Scientist: The target is a YbaB/EbfC family nucleoid-associated protein from Gordonia.

Target sequence: MTESFDPQQLQHRLLAMQEEIMAAELSGSSPGGEVAVTGDGVGRVSAVRIDPALDRDDLGRLQDLIVAALDDLADRREALAAAKTSALSGGFAAPTFDFGDDAAVPRTSDGLIDLG

Starting binder sequence: SLREVIRVIEEALRTYDNAEDMLEFLIERFERIGSEEARVLVDVLRYSREEGFSYYGTTPMLRVVKRIFEAELARNN

Folding the sequences together gives this model.
Amino acid sequence: MTESFDPQQLQHRLLAMQEEIMAAELSGSSPGGEVAVTGDGVGRVSAVRIDPALDRDDLGRLQDLIVAALDDLADRREALAAAKTSALSGGFAAPTFDFGDDAAVPRTSDGLIDLG
Amino acid sequence: SLREVIRVIEEALRTYDNAEDMLEFLIERFERIGSEEARVLVDVLRYSREEGFSYYGTTPMLRVVKRIFEAELARNN
């Protein structure tokens, strides 16, 4: 009697997806690589690296580079979540026939991925 | 019912801008519904809260769950 919809199978797949997200190691960086930050898929940061050759004449620039690296890490977390949710959809009855990935999925104003 | 679970997810996504409040709302409402589909989601959402999943880590999951339930609802109509 497990033909079209099995809530327990959905629960198992959601929990497995969450564990994959938690186990992920992601890195975000400033555009020039001056600052890099490492974290997991849920939002924890575990390491920061700052190029020792960085000119310290302007602390504001360093602050901007840190924000840029954190923004890049946040973008990678969102891309990870999108990839895992796409894989989850592919396991159920309604995936598209010719399933292709979007390389650049724009965000809406409320932070949601705009698929349409 | 699937319809009621879908409605609760839609309300949560529209109403909250942070994971903690959104997850608390969802858990409370799904416990009140009490159906099998709601109960299995409660366990998942409690795990999300305990592990500290961010808003942006949680909302894609909720949107996929909503789409899955919508597809199942449509298949039965």
């Amino acid at each position: 009697m497990t033909e079209s919809f099995d809530p327990q199978q959905l629960q198992h797949r959601l929990l497995a997806m969450q564990e994959e997200i938690m186990a992920a190691e992601l890195s975000g960086s400033s555009p020039g690589g001056e600052v890099a930050v490492t974290g997991d898929g849920v939002g924890r940061v575990s390491a920061v690296r700052i190029d020792p050759a960085l000119d310290r004449d302007d602390l504001g620039r360093l602050q901007d580079l840190i924000v840029a690296a954190l923004d890049d890490l946040a973008d990678r977390r969102e891309a990870l979540a999108a990839a895992k949710t796409s894989a989850l959809s592919g396991g159920f009855a309604a995936p598209t026939f010719d399933f292709g990935d979007d390389a650049a999925v724009p965000r809406t104003s409320d932070g949601l991925i705009d698929l349409g | 019912s699937l319809r009621e679970v879908i409605r609760v997810i839609e309300e949560a996504l529209r109403t909250y801008d942070n994971a903690e409040d959104m997850l608390e709302f969802l858990i409370e409402r799904f416990e009140r519904i009490g159906s099998e589909e709601a109960r299995v989601l409660v366990d998942v959402l409690r795990y999300s809260r305990e592990e500290g999943f961010s808003y942006y880590g949680t909302t894609p999951m909720l949107r996929v769950v909503k789409r899955i339930f919508e597809a199942e609802l449509a298949r039965n109509n």

Colleague: Every structure and binding outcome here is computed rather than measured.

Scientist: Imagine a binder that differs from the starting one only by R67Q. How does its affinity compare?

Colleague: Predicted affinity is comparable. R67, on the binder's helix 4, only grazes target S89, and glutamine does the same. The positive charge seems to contribute little, and the starting design remains the baseline.

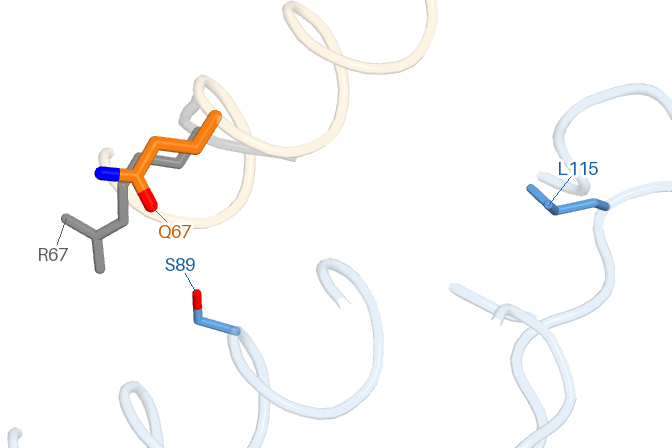
R67Q near target S89 and L115, with the old side chain gray, the new one orange and target residues blue. Only one of the repeated predictions is pictured each time, with dashes for its possible hydrogen bonds; the description keeps to bonds found in a majority of the models.

Scientist: If F53H is introduced, what happens to binding?

Colleague: Predicted binding decreases, so the baseline stands. F53 sits in the binder's loop between helices 3 and 4, nestled against target Q18, I21, M22 and V42. Histidine is smaller and more polar, probably a poor match for that largely hydrophobic patch, though the variant has no reliable modelled placement to confirm this.

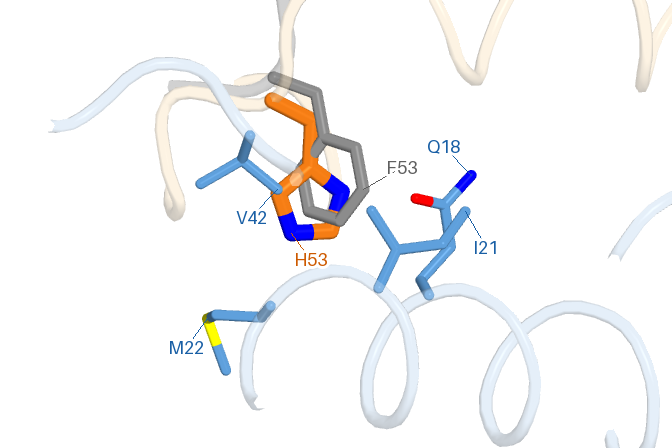
F53H with target Q18, I21, M22 and V42.

Scientist: Might G57E bind more poorly?

Colleague: No, it is predicted to bind better. Glycine at this helix 4 position makes no lasting contact, whereas glutamate forms a salt bridge with target R77. Binder S54 also gains a hydrogen bond to that arginine. Pairing with a free positive charge plausibly explains the gain, and G57E enters the baseline.

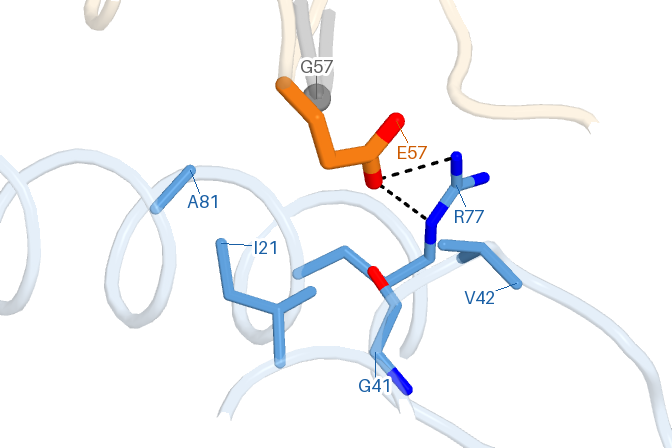
G57E with target I21, G41, V42, R77 and A81.

Scientist: Summarise the binding consequence of Y56F.

Colleague: Binding is predicted to be unaltered. Either ring rests against target E78 from helix 4, so the hydroxyl looks dispensable. Binder R67 gains a salt bridge to target D102 while binder S54 loses its bond to target R77, with no net benefit. The baseline keeps Y56.

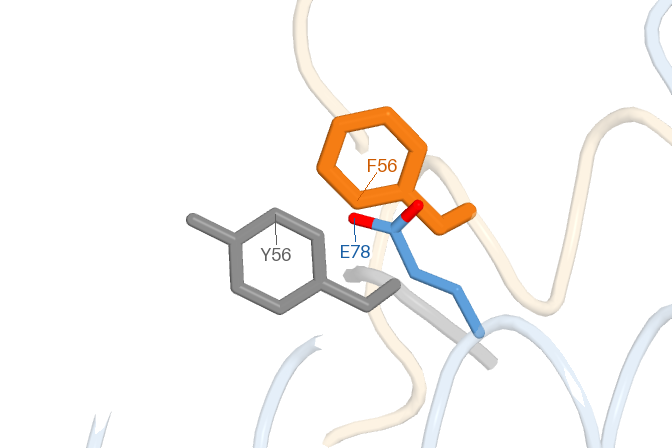
Y56F beside target E78.

Scientist: Does the binder do better or worse with R67K?

Colleague: Neither, predicted binding is similar. Arginine's faint touch on target S89 disappears with lysine. Together with the glutamine trial, that suggests this position hardly matters to the interface. R67 stays.

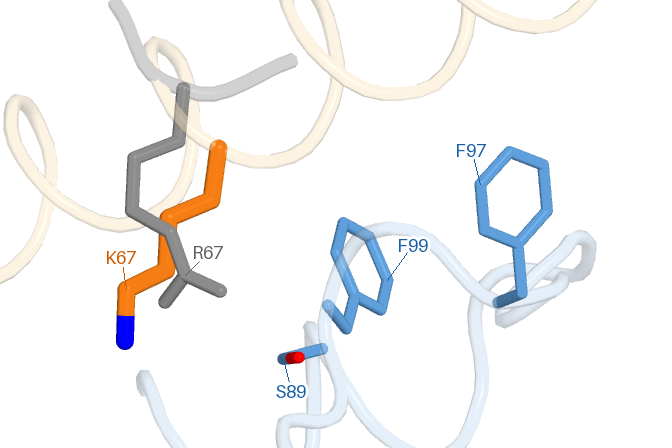
R67K with target S89, F97 and F99.

Scientist: Does V64L weaken or strengthen the grip?

Colleague: The modelled grip is essentially unchanged. Valine and leucine both lie against target T85, L88 and S89 from helix 4. There seems to be room for the extra carbon, but it reaches no new partner, and the baseline keeps V64.

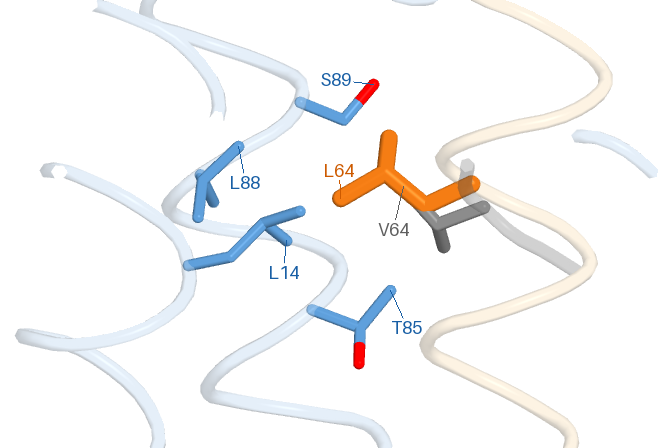
V64L with target L14, T85, L88 and S89.

Scientist: How does affinity compare with the baseline in a trial of V44Y/E51D?

Colleague: Predicted affinity is lower, so neither is kept. Both positions are on the binder's helix 3. V44 fits against target Q11, L14 and L15, while tyrosine shifts to L14, M17 and Q18, with a backbone hydrogen bond to Q18. D51 keeps the contact with target M22 and adds a backbone hydrogen bond to target R44.

However, binder Y47 loses target Q18, and binder S54 loses target R77. The bulky tyrosine may disturb the fit, but its effect can't be separated from the aspartate's.

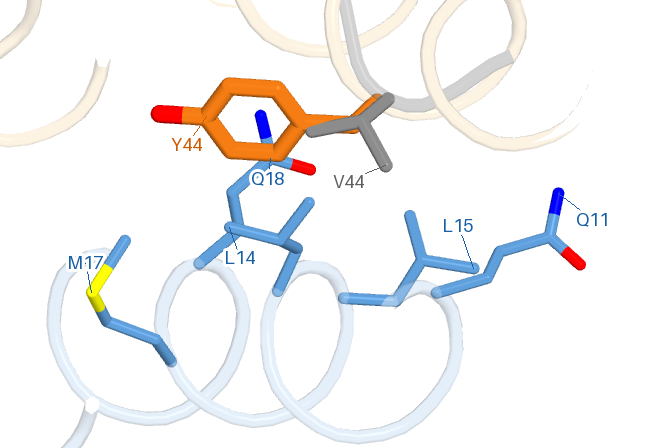
V44Y with target Q11, L14, L15, M17 and Q18.

Scientist: What happens to binding with E57R/E72K?

Colleague: Predicted binding decreases sharply, and the baseline holds. Both substitutions reverse a charge on helix 4. Binder E57 pairs with target R77, and binder E72 hydrogen-bonds to target S4 and leans on F5. The variant can't be placed reliably, so its contacts are unknown. Repulsion between the two arginines is a reasonable guess, though the lysine may contribute.

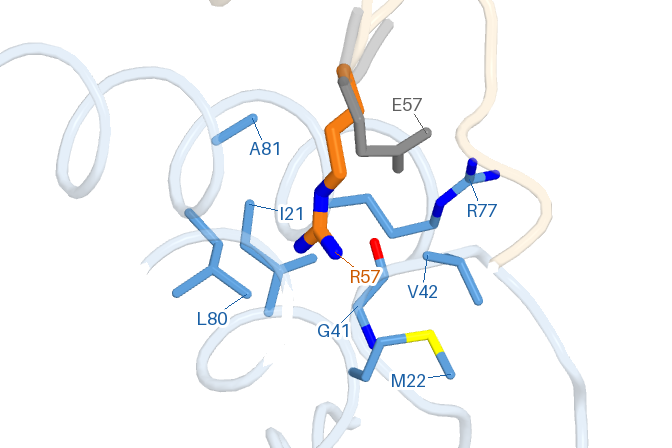
E57R, with the variant laid onto the earlier design's pose, near target I21, M22, G41, V42, R77, L80 and A81.

Scientist: Might E37A/F53Y be expected to bind more poorly?

Colleague: Yes, much poorer binding is expected, and both are dropped. E37, on the binder's helix 3, only skims target P7, whereas binder F53 is well seated against target Q18, I21, M22 and V42. That makes the tyrosine the likelier cause, perhaps because its hydroxyl is awkward to bury. With paired substitutions and no trustworthy pose, this remains an inference.

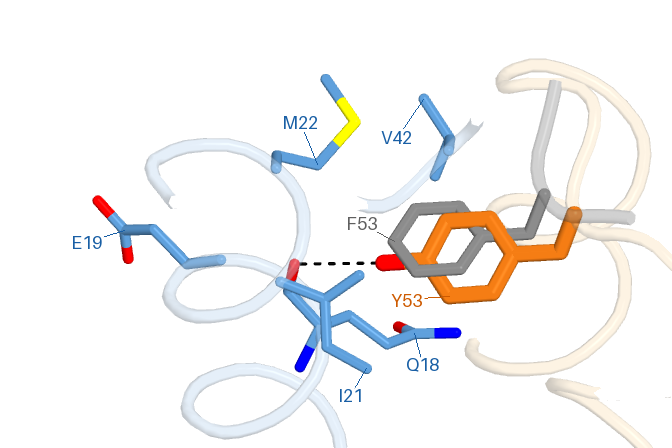
F53Y with target Q18, E19, I21, M22 and V42.

Scientist: Sum up the effect of L41F/F53W.

Colleague: Reduced binding is predicted. On helix 3, phenylalanine turns L41's marginal contact with target L14 into a firmer one. In the loop, tryptophan keeps target Q18, I21 and V42 but loses M22. The larger ring may suit the patch less well, although this trial doesn't isolate it. The baseline is unchanged.

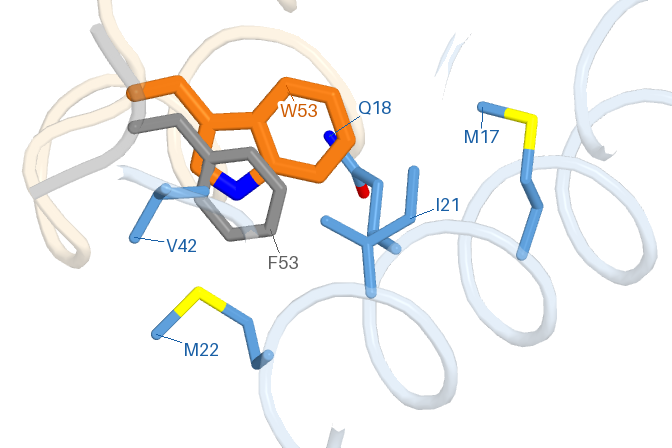
F53W with target M17, Q18, I21, M22 and V42.

Scientist: Is binding better or worse after E51F/E72D?

Colleague: Neither, it is predicted to be similar. Phenylalanine lies against target M22, as binder E51 does. The shorter D72 still meets target F5 but gives up the hydrogen bond to S4. Both may be harmless, or their effects may cancel, and neither is carried forward.

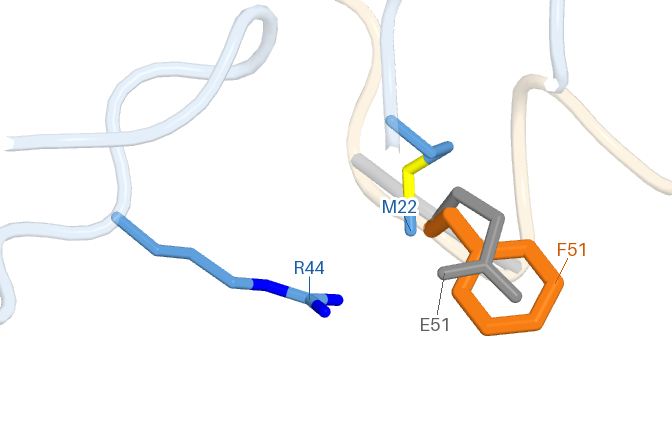
E51F, with the old binder laid onto the new pose, near target M22 and R44.

Scientist: Does F53V loosen or tighten the binder's hold?

Colleague: It is predicted to loosen it. Valine loses target I21 and only brushes Q18, M22 and V42. It is hydrophobic, but apparently too short to cover the surface that phenylalanine does. F53 stays.

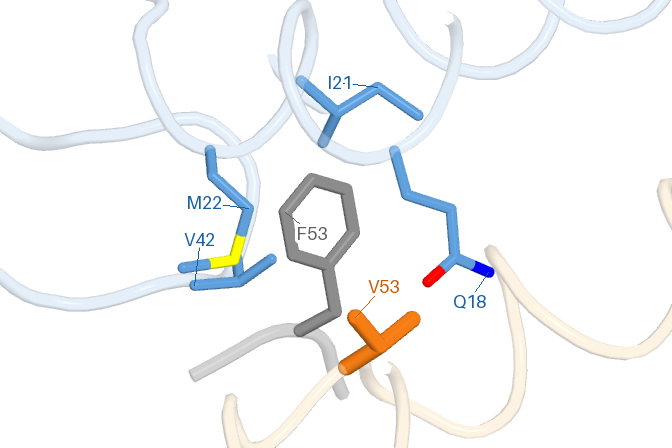
F53V with target Q18, I21, M22 and V42.

Scientist: Picture the baseline with V44P/E51Y. How does its affinity compare?

Colleague: Predicted affinity is higher, and the pair joins G57E in the baseline. Proline keeps valine's contacts with target Q11, L14 and L15 and adds a backbone hydrogen bond to Q18. Tyrosine takes over the contact with target M22, where a ring could suit methionine's nonpolar side chain. Meanwhile binder D43 and S54 lose their hydrogen bonds to target Q11 and R77, respectively.

Scientist: Isn't proline usually disruptive in a helix?

Colleague: Yes, it lacks the backbone NH that helical hydrogen bonding uses, yet the model accommodates it. The contacts don't fully explain the gain: Y44 also bonds to target Q18, and F51 also offers a ring, in variants that don't improve. The credit belongs to the pair.

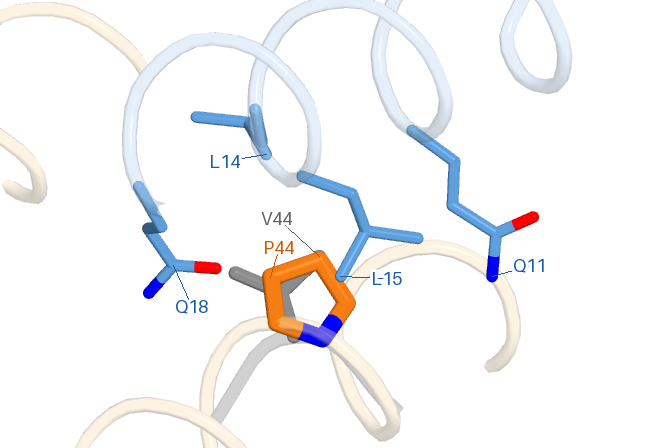
V44P with target Q11, L14, L15 and Q18.

Scientist: And what does P60L do to binding?

Colleague: Predicted binding increases. From helix 4, proline reaches only target T85, while leucine extends across A81, A82 and T85. Alanines leave room for a larger hydrophobic neighbour, so better surface coverage is the likely reason, and removing a proline may also steady this helix. P60L is added to the baseline.

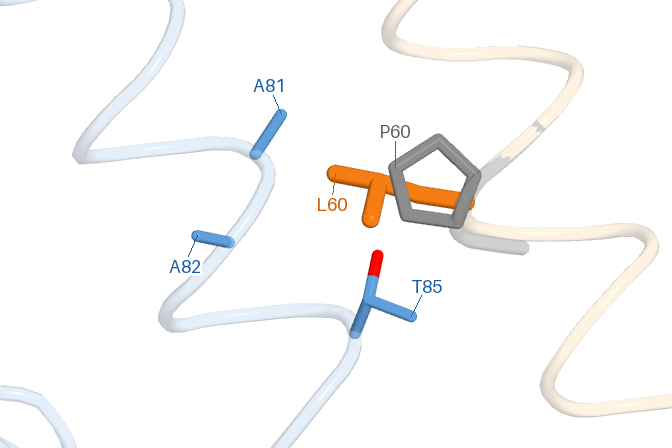
P60L with target A81, A82 and T85.

Scientist: Might V40N bind more poorly?

Colleague: No, predicted binding is similar. At this helix 3 position, asparagine keeps target P7 and Q11, including the backbone hydrogen bond to Q11, but loses Q8. Binder L2 and E37 pick up contacts with target F5 and P7, respectively. The site seems to tolerate a small polar residue, but the baseline keeps V40.

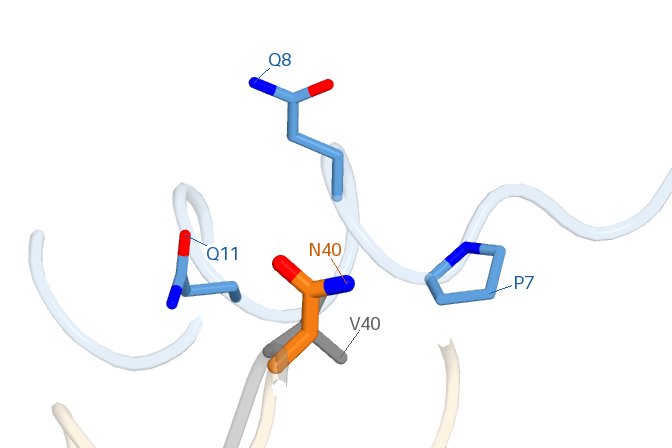
V40N with target P7, Q8 and Q11.

Scientist: What is the binding consequence of F53D/F69W?

Colleague: Greatly reduced binding is predicted, so both are discarded. Aspartate abandons target Q18, I21, M22 and V42 and merely grazes R77. On helix 4, tryptophan keeps F69's contact with target L10 but trades F5 for P7. Binder Y51 gains target V42, while binder Y47 loses target M22. Replacing the loop's ring with a small charged group is probably costly, though W69 may share the blame.

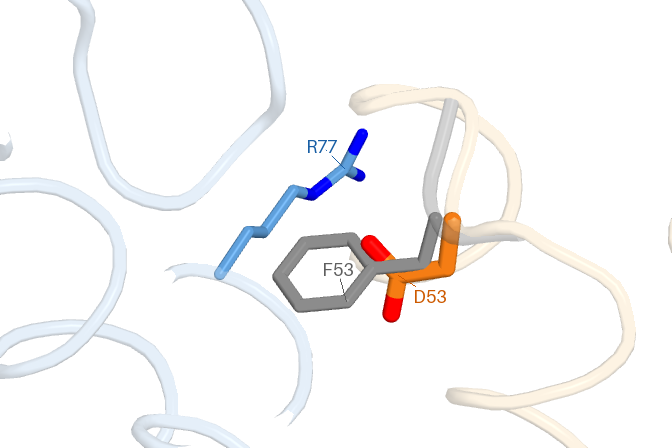
F53D, with the old binder laid onto the new pose, near target R77.

Scientist: Which design comes out best overall?

Colleague: The one carrying V44P/E51Y/G57E/P60L. It is predicted to bind far better than the starting design, with a confidently modelled interface.

Final binder sequence: SLREVIRVIEEALRTYDNAEDMLEFLIERFERIGSEEARVLVDPLRYSREYGFSYYETTLMLRVVKRIFEAELARNN

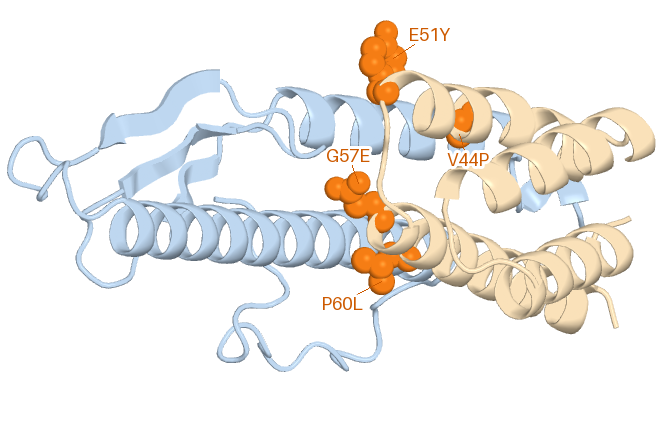
The whole final complex, with the target pale blue, the binder pale orange and side chains that differ from the start as orange spheres.

Scientist: So what does this target want from a binder?

Colleague: The predictions favor a mostly hydrophobic face on helices 3 and 4, with phenylalanine at loop position 53 against target Q18, I21, M22 and V42. They also favor glutamate at binder position 57 opposite target R77, and leucine at 60 over target A81, A82 and T85. Binder P44 and Y51 are favored together, meeting the target helix that runs from Q11 to M22.

Binder M61 and V65 cover target L14, I68 and F69 meet target F5, and Y47 and S48 engage target Q18, though none is tested alone. Binder positions 40, 56, 64 and 67 tolerate the modest changes tried.

Above all, the predictions argue against replacing F53, since every variant that does so fares worse, whether the residue is smaller, larger or more polar. From paired trials only, they also caution against positive charges at binder positions 57 and 72, and against combining a bulky ring at 44 with aspartate at 51.